# Side-chain changes in a minibinder against a Death-on-curing protein

The binder covers a largely helical surface of the Death-on-curing protein from Companilactobacillus, together with a short strand and neighboring loops. It is a 72-residue minibinder that meets this surface mainly through its first and third helices. All structures and binding changes described here are computed from predicted interfaces, not measured.

Target sequence: MKNMENKLEKLTYDQIVAIHLAINDSEEITFSEKRLQSNVEFLNQFDNLNVYLTHLFCTIICDDIFAKDNIQTAIVAMDFFLRRNGYCLDLANKEEHKTIMDLVKTIQDSRELKKTELNYIQSRLADCVHPYSD

Starting binder: MSKRFKISDEQFLEIIKKFIKLIKEIKEEEDEEEREEKLKILKELLEILEEDYGEPYAFVFRFLIFFILKRQ

A model of the two together, with the target as the first chain:
Amino acid sequence: MKNMENKLEKLTYDQIVAIHLAINDSEEITFSEKRLQSNVEFLNQFDNLNVYLTHLFCTIICDDIFAKDNIQTAIVAMDFFLRRNGYCLDLANKEEHKTIMDLVKTIQDSRELKKTELNYIQSRLADCVHPYSD
Amino acid sequence: MSKRFKISDEQFLEIIKKFIKLIKEIKEEEDEEEREEKLKILKELLEILEEDYGEPYAFVFRFLIFFILKRQ
């Protein structure tokens, strides 16, 4: 039951677009459907929650899937994914914005995220992920 | 004491959309009195979300306020 690699409820192409539409108030959104489809296929290989979360965050920000609002889309996508899987982001201090923005800067400053950078981002995100309990 | 977010995915996205719209209206408001009134409404909405669904659950909304409205 538990710890048998619970099946992750992964985000679909349509869900990522819907998240972006909720954020972007323009009537026209511009994005590469082919690139998003490829990224969703890439993400589907990851069955570990923290690994999937890290790549979800990085691919939306790094690949500039949408013309704008990629950072906001990535954040909402992470929260949407986590809540569907019984988790939440919980930064118990007022520095939560700085922590997230430091990760965004790491992603944006890299032309290609190396293993060490991905491990760092994953470790920092994992510290923020907690089971959601009633 | 946290509580589960007990709305559908569609309802969650509608809340996000309304929050974003209000934040952008505040950002674009040139009249300081009207901006402060909208900020008060935004803060009251955030408090309601935190009371009903728990403070950790409100993280995404707090980040959106910071990123869109206060970071600039």

Each variant is compared with the template, the best design up to that point. Changed residues always belong to the binder, and target residues are identified as such.

## F63→Y

With F63→Y, predicted binding is greatly diminished. In the template, F63 on helix 3 lies against the nonpolar target residues I71, I75, I100 and M101, whereas the variant cannot be placed reliably. The added hydroxyl probably finds too little room or no polar partner there. F63 stays.

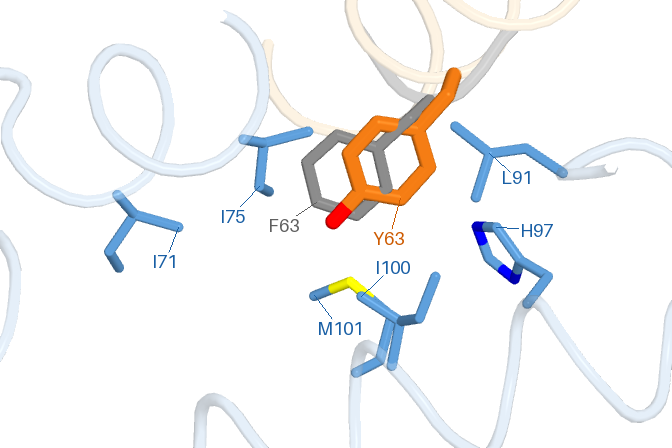
F63→Y near target I71, I75, L91, H97, I100 and M101, with the old side chain gray, the new one orange and target residues blue. These views use one predicted model apiece and draw its polar contacts as dashes; only those that persist from model to model count as bonds in the text.

## F12→Y

The F12→Y variant outperforms the template in predicted binding. F12, on helix 1, touches target V76, F80 and R83. Tyrosine keeps the ring against F80 and R83 and adds a hydrogen bond to target D79. This carboxylate partner for the hydroxyl likely explains the gain, and the variant becomes the template.

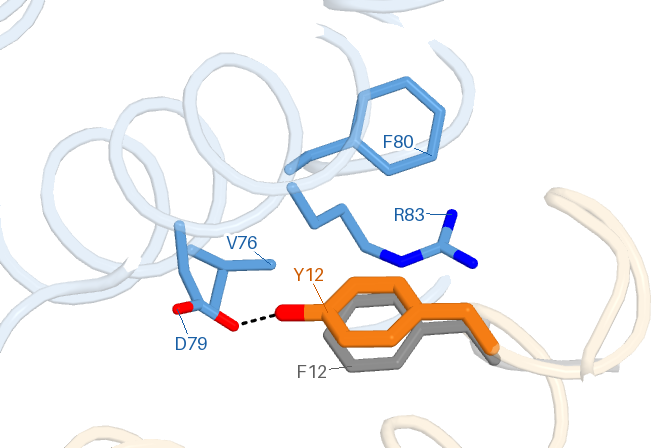
F12→Y with target V76, D79, F80 and R83.

## I20→F

Given I20→F, the model expects essentially unaltered binding. The larger side chain on helix 1 extends contact from target I23 to Q72 and V76. Meanwhile, binder L13 leaves target F80 and binder K24 loses a hydrogen bond, which may offset the added packing. The change is not adopted.

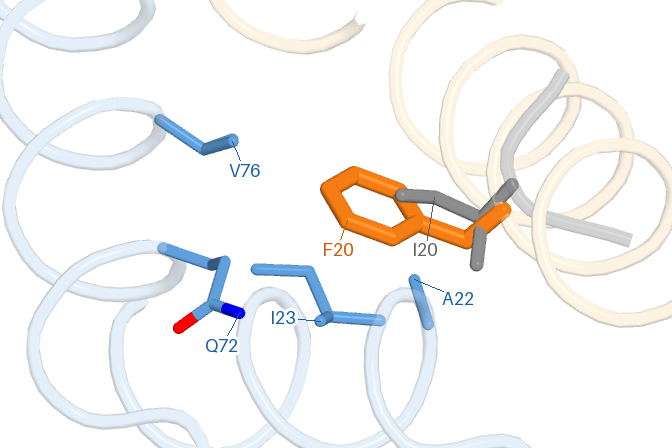
I20→F with target A22, I23, Q72 and V76.

## R62→K/L64→F

Modeling suggests that the binder loses affinity upon R62→K/L64→F, both on helix 3. R62 forms a salt bridge with target E96, which the shorter lysine does not reproduce. F64 adds target I75 and V76 to leucine's contact with Q72, but binder V60 and F63 each give up some packing. Either the lost bridge or the extra bulk could be responsible, and neither change is kept.

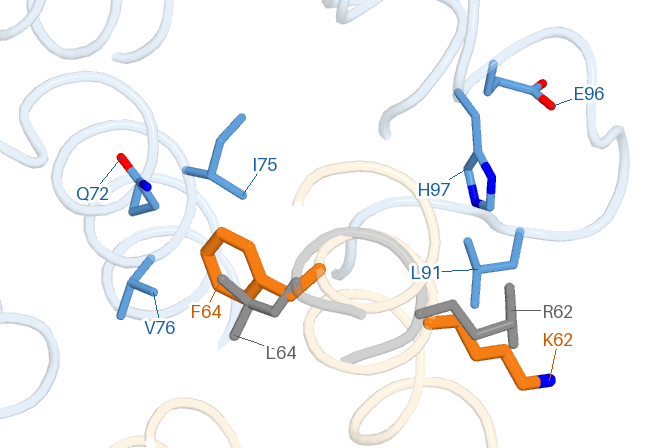
R62→K/L64→F with target Q72, I75, V76, L91, E96 and H97.

## K24→A

In the K24→A variant, predicted binding is preserved. K24, on helix 1, donates a hydrogen bond to the backbone of target I23, while alanine has no lasting contact. The bond appears to contribute little, as is common for a flexible lysine that water can solvate equally well. The template is unchanged.

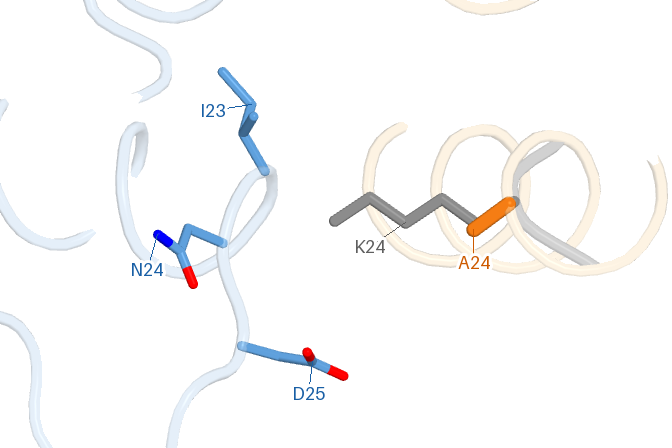
K24→A with target I23, N24 and D25.

## F63→Y/F66→M

F63→Y/F66→M falls far below the template in computed binding. Y63 still touches target I75, H97 and M101 and reaches L91, but leaves I71 and I100. One turn along helix 3, M66 keeps target H97 and loses M101. Tyrosine alone was already costly in the starting design and may account for much of the loss, while the effect of methionine is unresolved. Both are discarded.

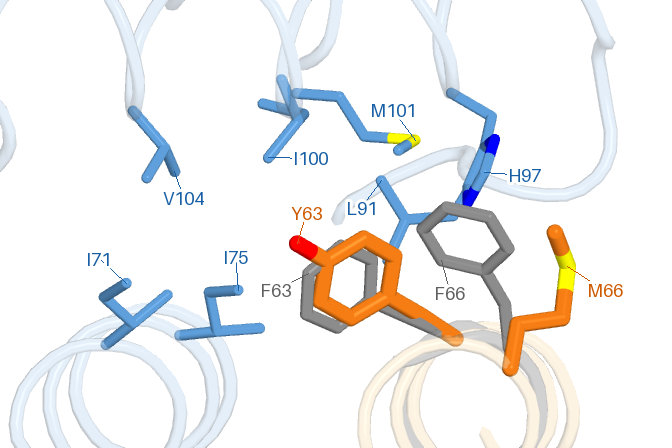
F63→Y/F66→M with target I71, I75, L91, H97, I100, M101 and V104.

## F63→N

For F63→N, the model expects diminished binding. Asparagine retains target I75 but loses I71, H97, I100 and M101. Binder F67 picks up target I75 and I100 without restoring the result. Together with the tyrosine variants, this suggests that the site prefers a large side chain with no polar group, and F63 remains.

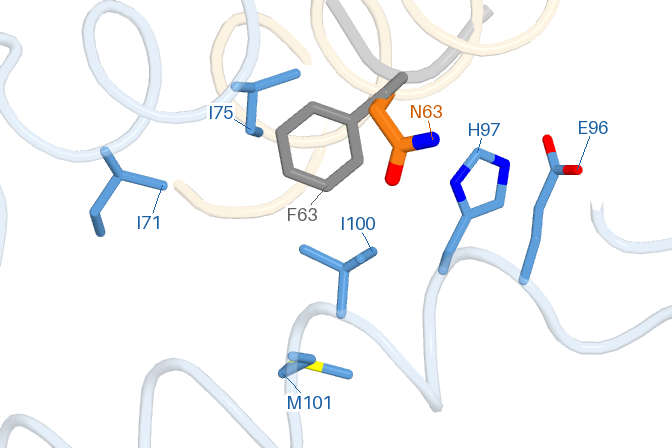
F63→N with target I71, I75, E96, H97, I100 and M101.

## R62→I

Upon R62→I, the binder is predicted to lose affinity. Isoleucine cannot form the salt bridge with target E96 and makes no persistent contact in its place. The lysine variant also lacked this bridge, so arginine's combination of reach and charge seems useful in this template. R62 is retained.

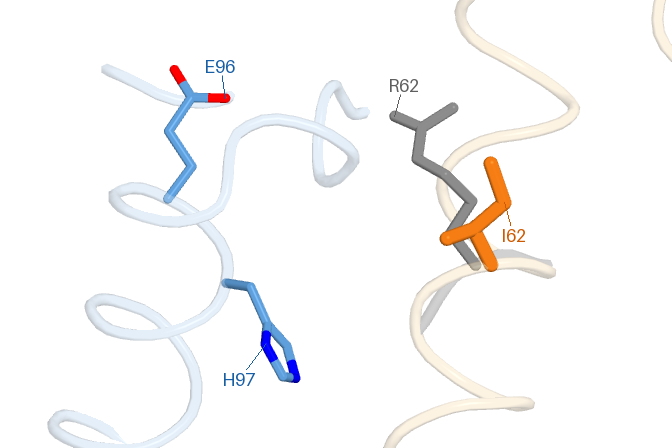
R62→I with target E96 and H97.

## L64→N

L64→N sharply weakens modeled binding. Leucine rests against target Q72, whereas asparagine only grazes Q72 and V76. The lost contact is too modest to explain so large a drop by itself. Asparagine's poor helix propensity, or a polar amide in a partly buried position, may contribute. Leucine stays.

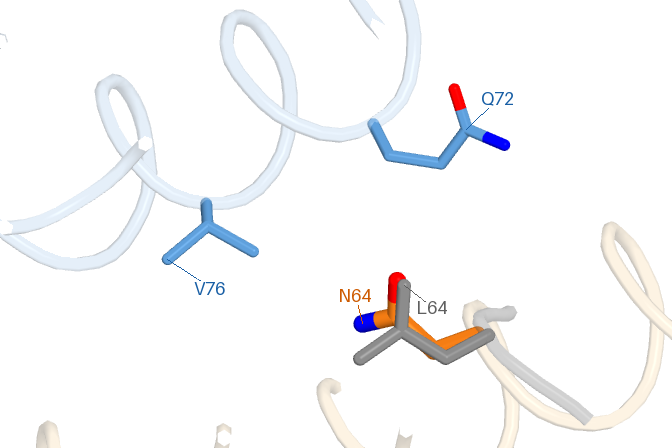
L64→N with target Q72 and V76.

## R4→F/K24→E

The R4→F/K24→E variant roughly matches the template in predicted binding. In the N-terminal loop, R4 contacts target Y132, while F4 merely brushes target R83. E24, like alanine before it, gives up the hydrogen bond to target I23. Both positions appear tolerant, although a new salt bridge from binder K17 to target D25 may compensate. The template stands.

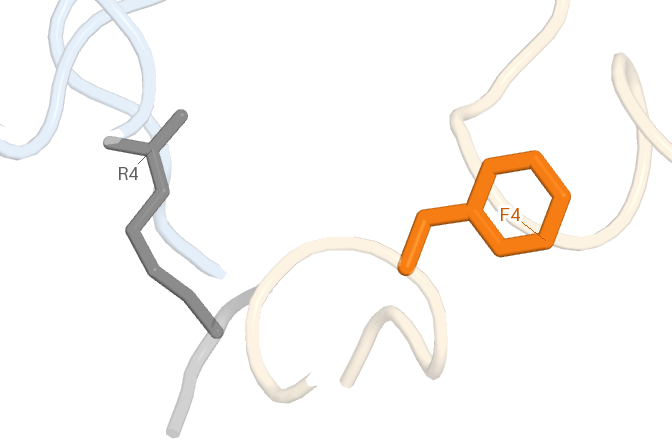
R4→F, with the old binder laid onto the new pose and no target residue near enough to draw.

## D9→N/L13→A

Given D9→N/L13→A, the model expects much poorer binding and finds no dependable binding position. In the template, D9 touches target F80 and forms salt bridges with R83 and R84, while L13 lies against target A18, I19 and F80. The variant removes both a complementary charge and nonpolar bulk from helix 1, so the loss cannot be assigned to one change. Neither is carried forward.

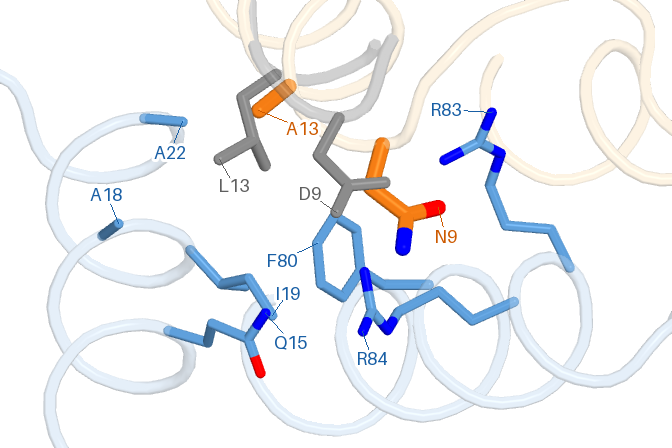
D9→N/L13→A laid onto the template's pose, with target Q15, A18, I19, A22, F80, R83 and R84.

## Y57→V

Modeling suggests a gain in affinity upon Y57→V. Near the start of helix 3, tyrosine contacts target C88 and Y132, whereas valine sits against target R83. Binder Y12 also gains target V76, and binder I16 gains target A22. The smaller side chain may let helix 1 settle closer, though the contacts do not establish this. The variant becomes the template.

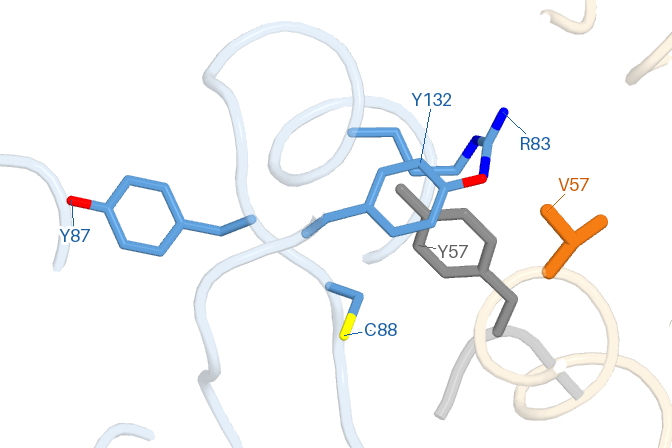
Y57→V with target R83, Y87, C88 and Y132.

## Y12→T

With Y12→T, predicted binding is severely diminished, and the complex can no longer be modeled with confidence. Y12 spans target V76, F80 and R83 and hydrogen-bonds to D79. Threonine also has a hydroxyl, but is probably too short to reach D79 or fill the space of the ring. Y12 is kept.

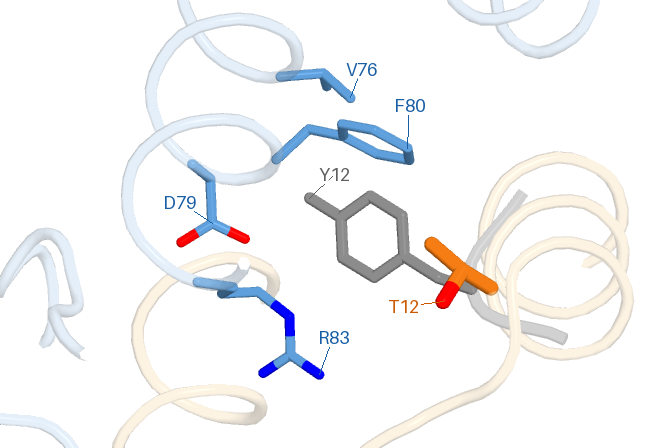
Y12→T laid onto the template's pose, with target V76, D79, F80 and R83.

## F67→G

F67→G underperforms the template by a wide margin in the model. Late in helix 3, F67 covers target I71, Q72 and M101, while glycine only skims Q72. Binder V60 and F66 lose contacts as well. Removing the ring likely exposes a nonpolar patch, and glycine may also loosen the helix. F67 remains.

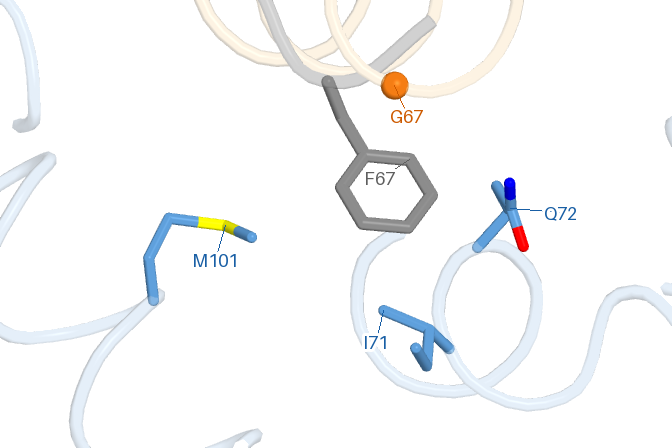
F67→G with target I71, Q72 and M101.

## F59→N

For F59→N, weaker binding is expected. F59, on helix 3, lies along the target loop formed by D90, L91 and A92. Asparagine keeps L91 and A92 and hydrogen-bonds to D90, but binder Y12, V60 and L64 all lose target V76. The new bond apparently does not repay the lost packing, and the change is dropped.

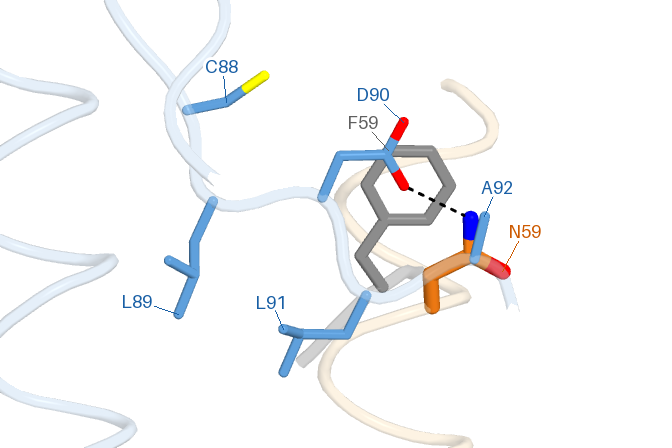
F59→N with target C88, L89, D90, L91 and A92.

## L13→I

Upon L13→I, the binder retains its predicted affinity. Leucine contacts target I19 and F80, while isoleucine makes only slight contact with target A18 and A22. Binder Y53 gains a backbone hydrogen bond to target Y132. The exact fit at position 13 seems not to be critical, and the template keeps leucine.

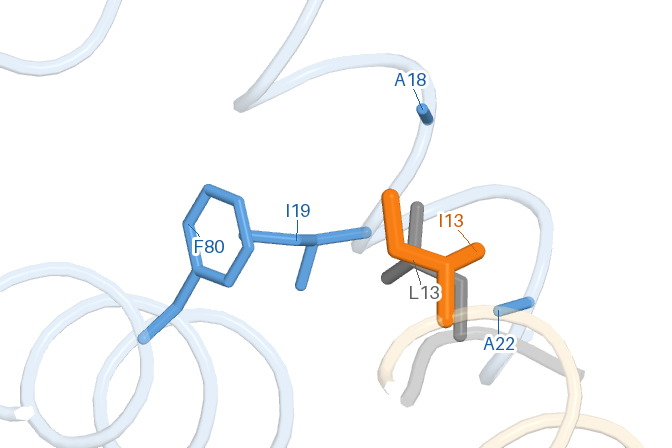
L13→I with target A18, I19, A22 and F80.

## L13→R/V57→Y

In the L13→R/V57→Y variant, modeled binding is diminished. R13 trades target I19 and F80 for A18, bringing a charge to a nonpolar area. Y57 keeps target R83 and regains Y132, while binder Y12 loses R83. Restoring tyrosine undoes an earlier gain and could explain the result without any penalty from arginine. Neither change is kept.

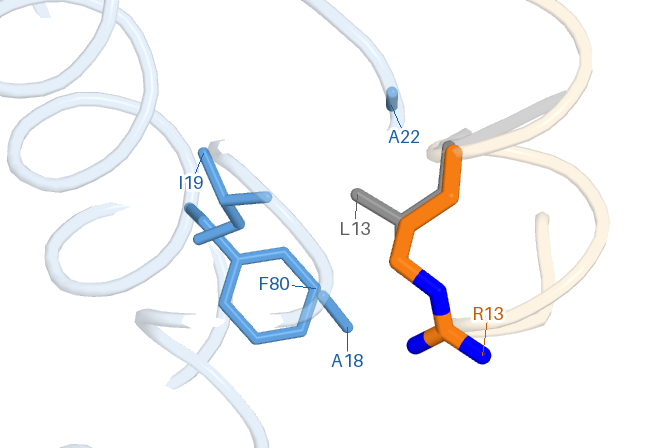
L13→R with target A18, I19, A22 and F80.

## I16→T/I20→F

I16→T/I20→F outperforms the template in predicted binding. On helix 1, T16 keeps target A22 but releases V76, while F20 extends from target I23 to Q72 and V76. Binder I7 gains packing and a backbone hydrogen bond with target R83, and binder D9 gains a salt bridge to it. I20→F alone was neutral in an earlier template, so the smaller residue at 16 may make room for the ring. Threonine is not tested alone, however, and position 57 also differs. Both changes are adopted.

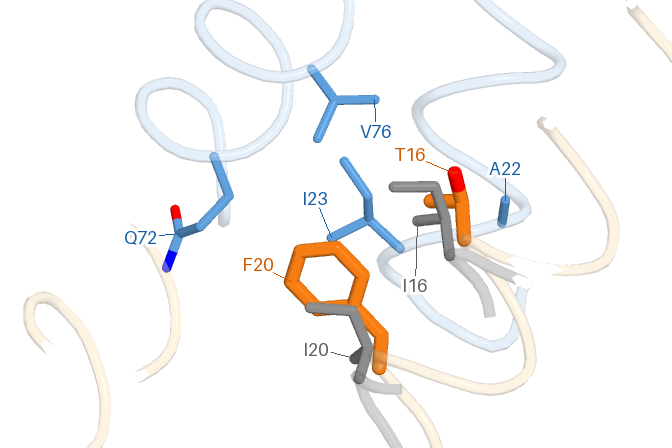
I16→T/I20→F with target A22, I23, Q72 and V76.

## The resulting design

The best design carries F12→Y/I16→T/I20→F/Y57→V. Its interface is modeled with confidence, and its predicted binding is far better than that of the starting binder.

Final binder: MSKRFKISDEQYLEITKKFFKLIKEIKEEEDEEEREEKLKILKELLEILEEDYGEPVAFVFRFLIFFILKRQ

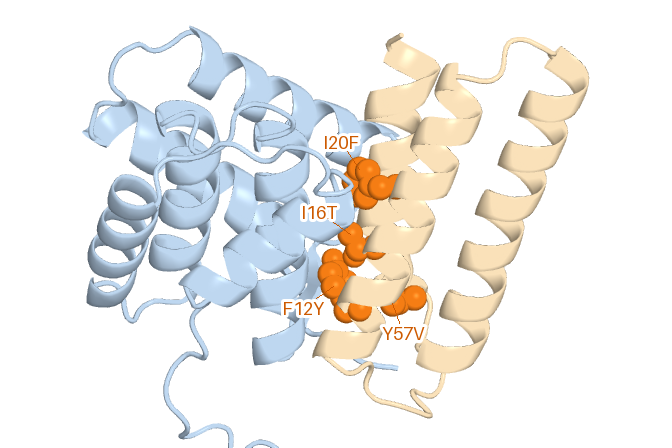
The final complex, with the target pale blue, the binder pale orange and side chains that differ from the start shown as orange spheres.

## What the target wants from a binder

The predictions favor large nonpolar side chains on helix 3. Binder F63 and F67 cover the patch formed by target I71, I75, I100 and M101, and binder F59 lies along the target loop around L91. The compact valine is preferred to tyrosine at 57. Leucine at 64 and arginine at 62 fare better than their tested replacements, although neither has a steady target contact in the final model.

On helix 1, the predictions favor tyrosine at 12, with its ring against target F80 and its hydroxyl bonded to target D79. Binder T16 and F20 are favored as a pair over target A22, I23 and V76. An acidic residue at 9 complements target R83 and R84, though its contribution is not isolated. Position 13 accepts leucine or isoleucine, and positions 4 and 24 appear permissive.

The changes to avoid, according to the model, are tyrosine at 63, asparagine at 59, 63 or 64, loss of the ring at 12 or 67, and combined loss of the charge at 9 and the bulk at 13. A new polar group is favored where it finds a partner and preserves the packing around it.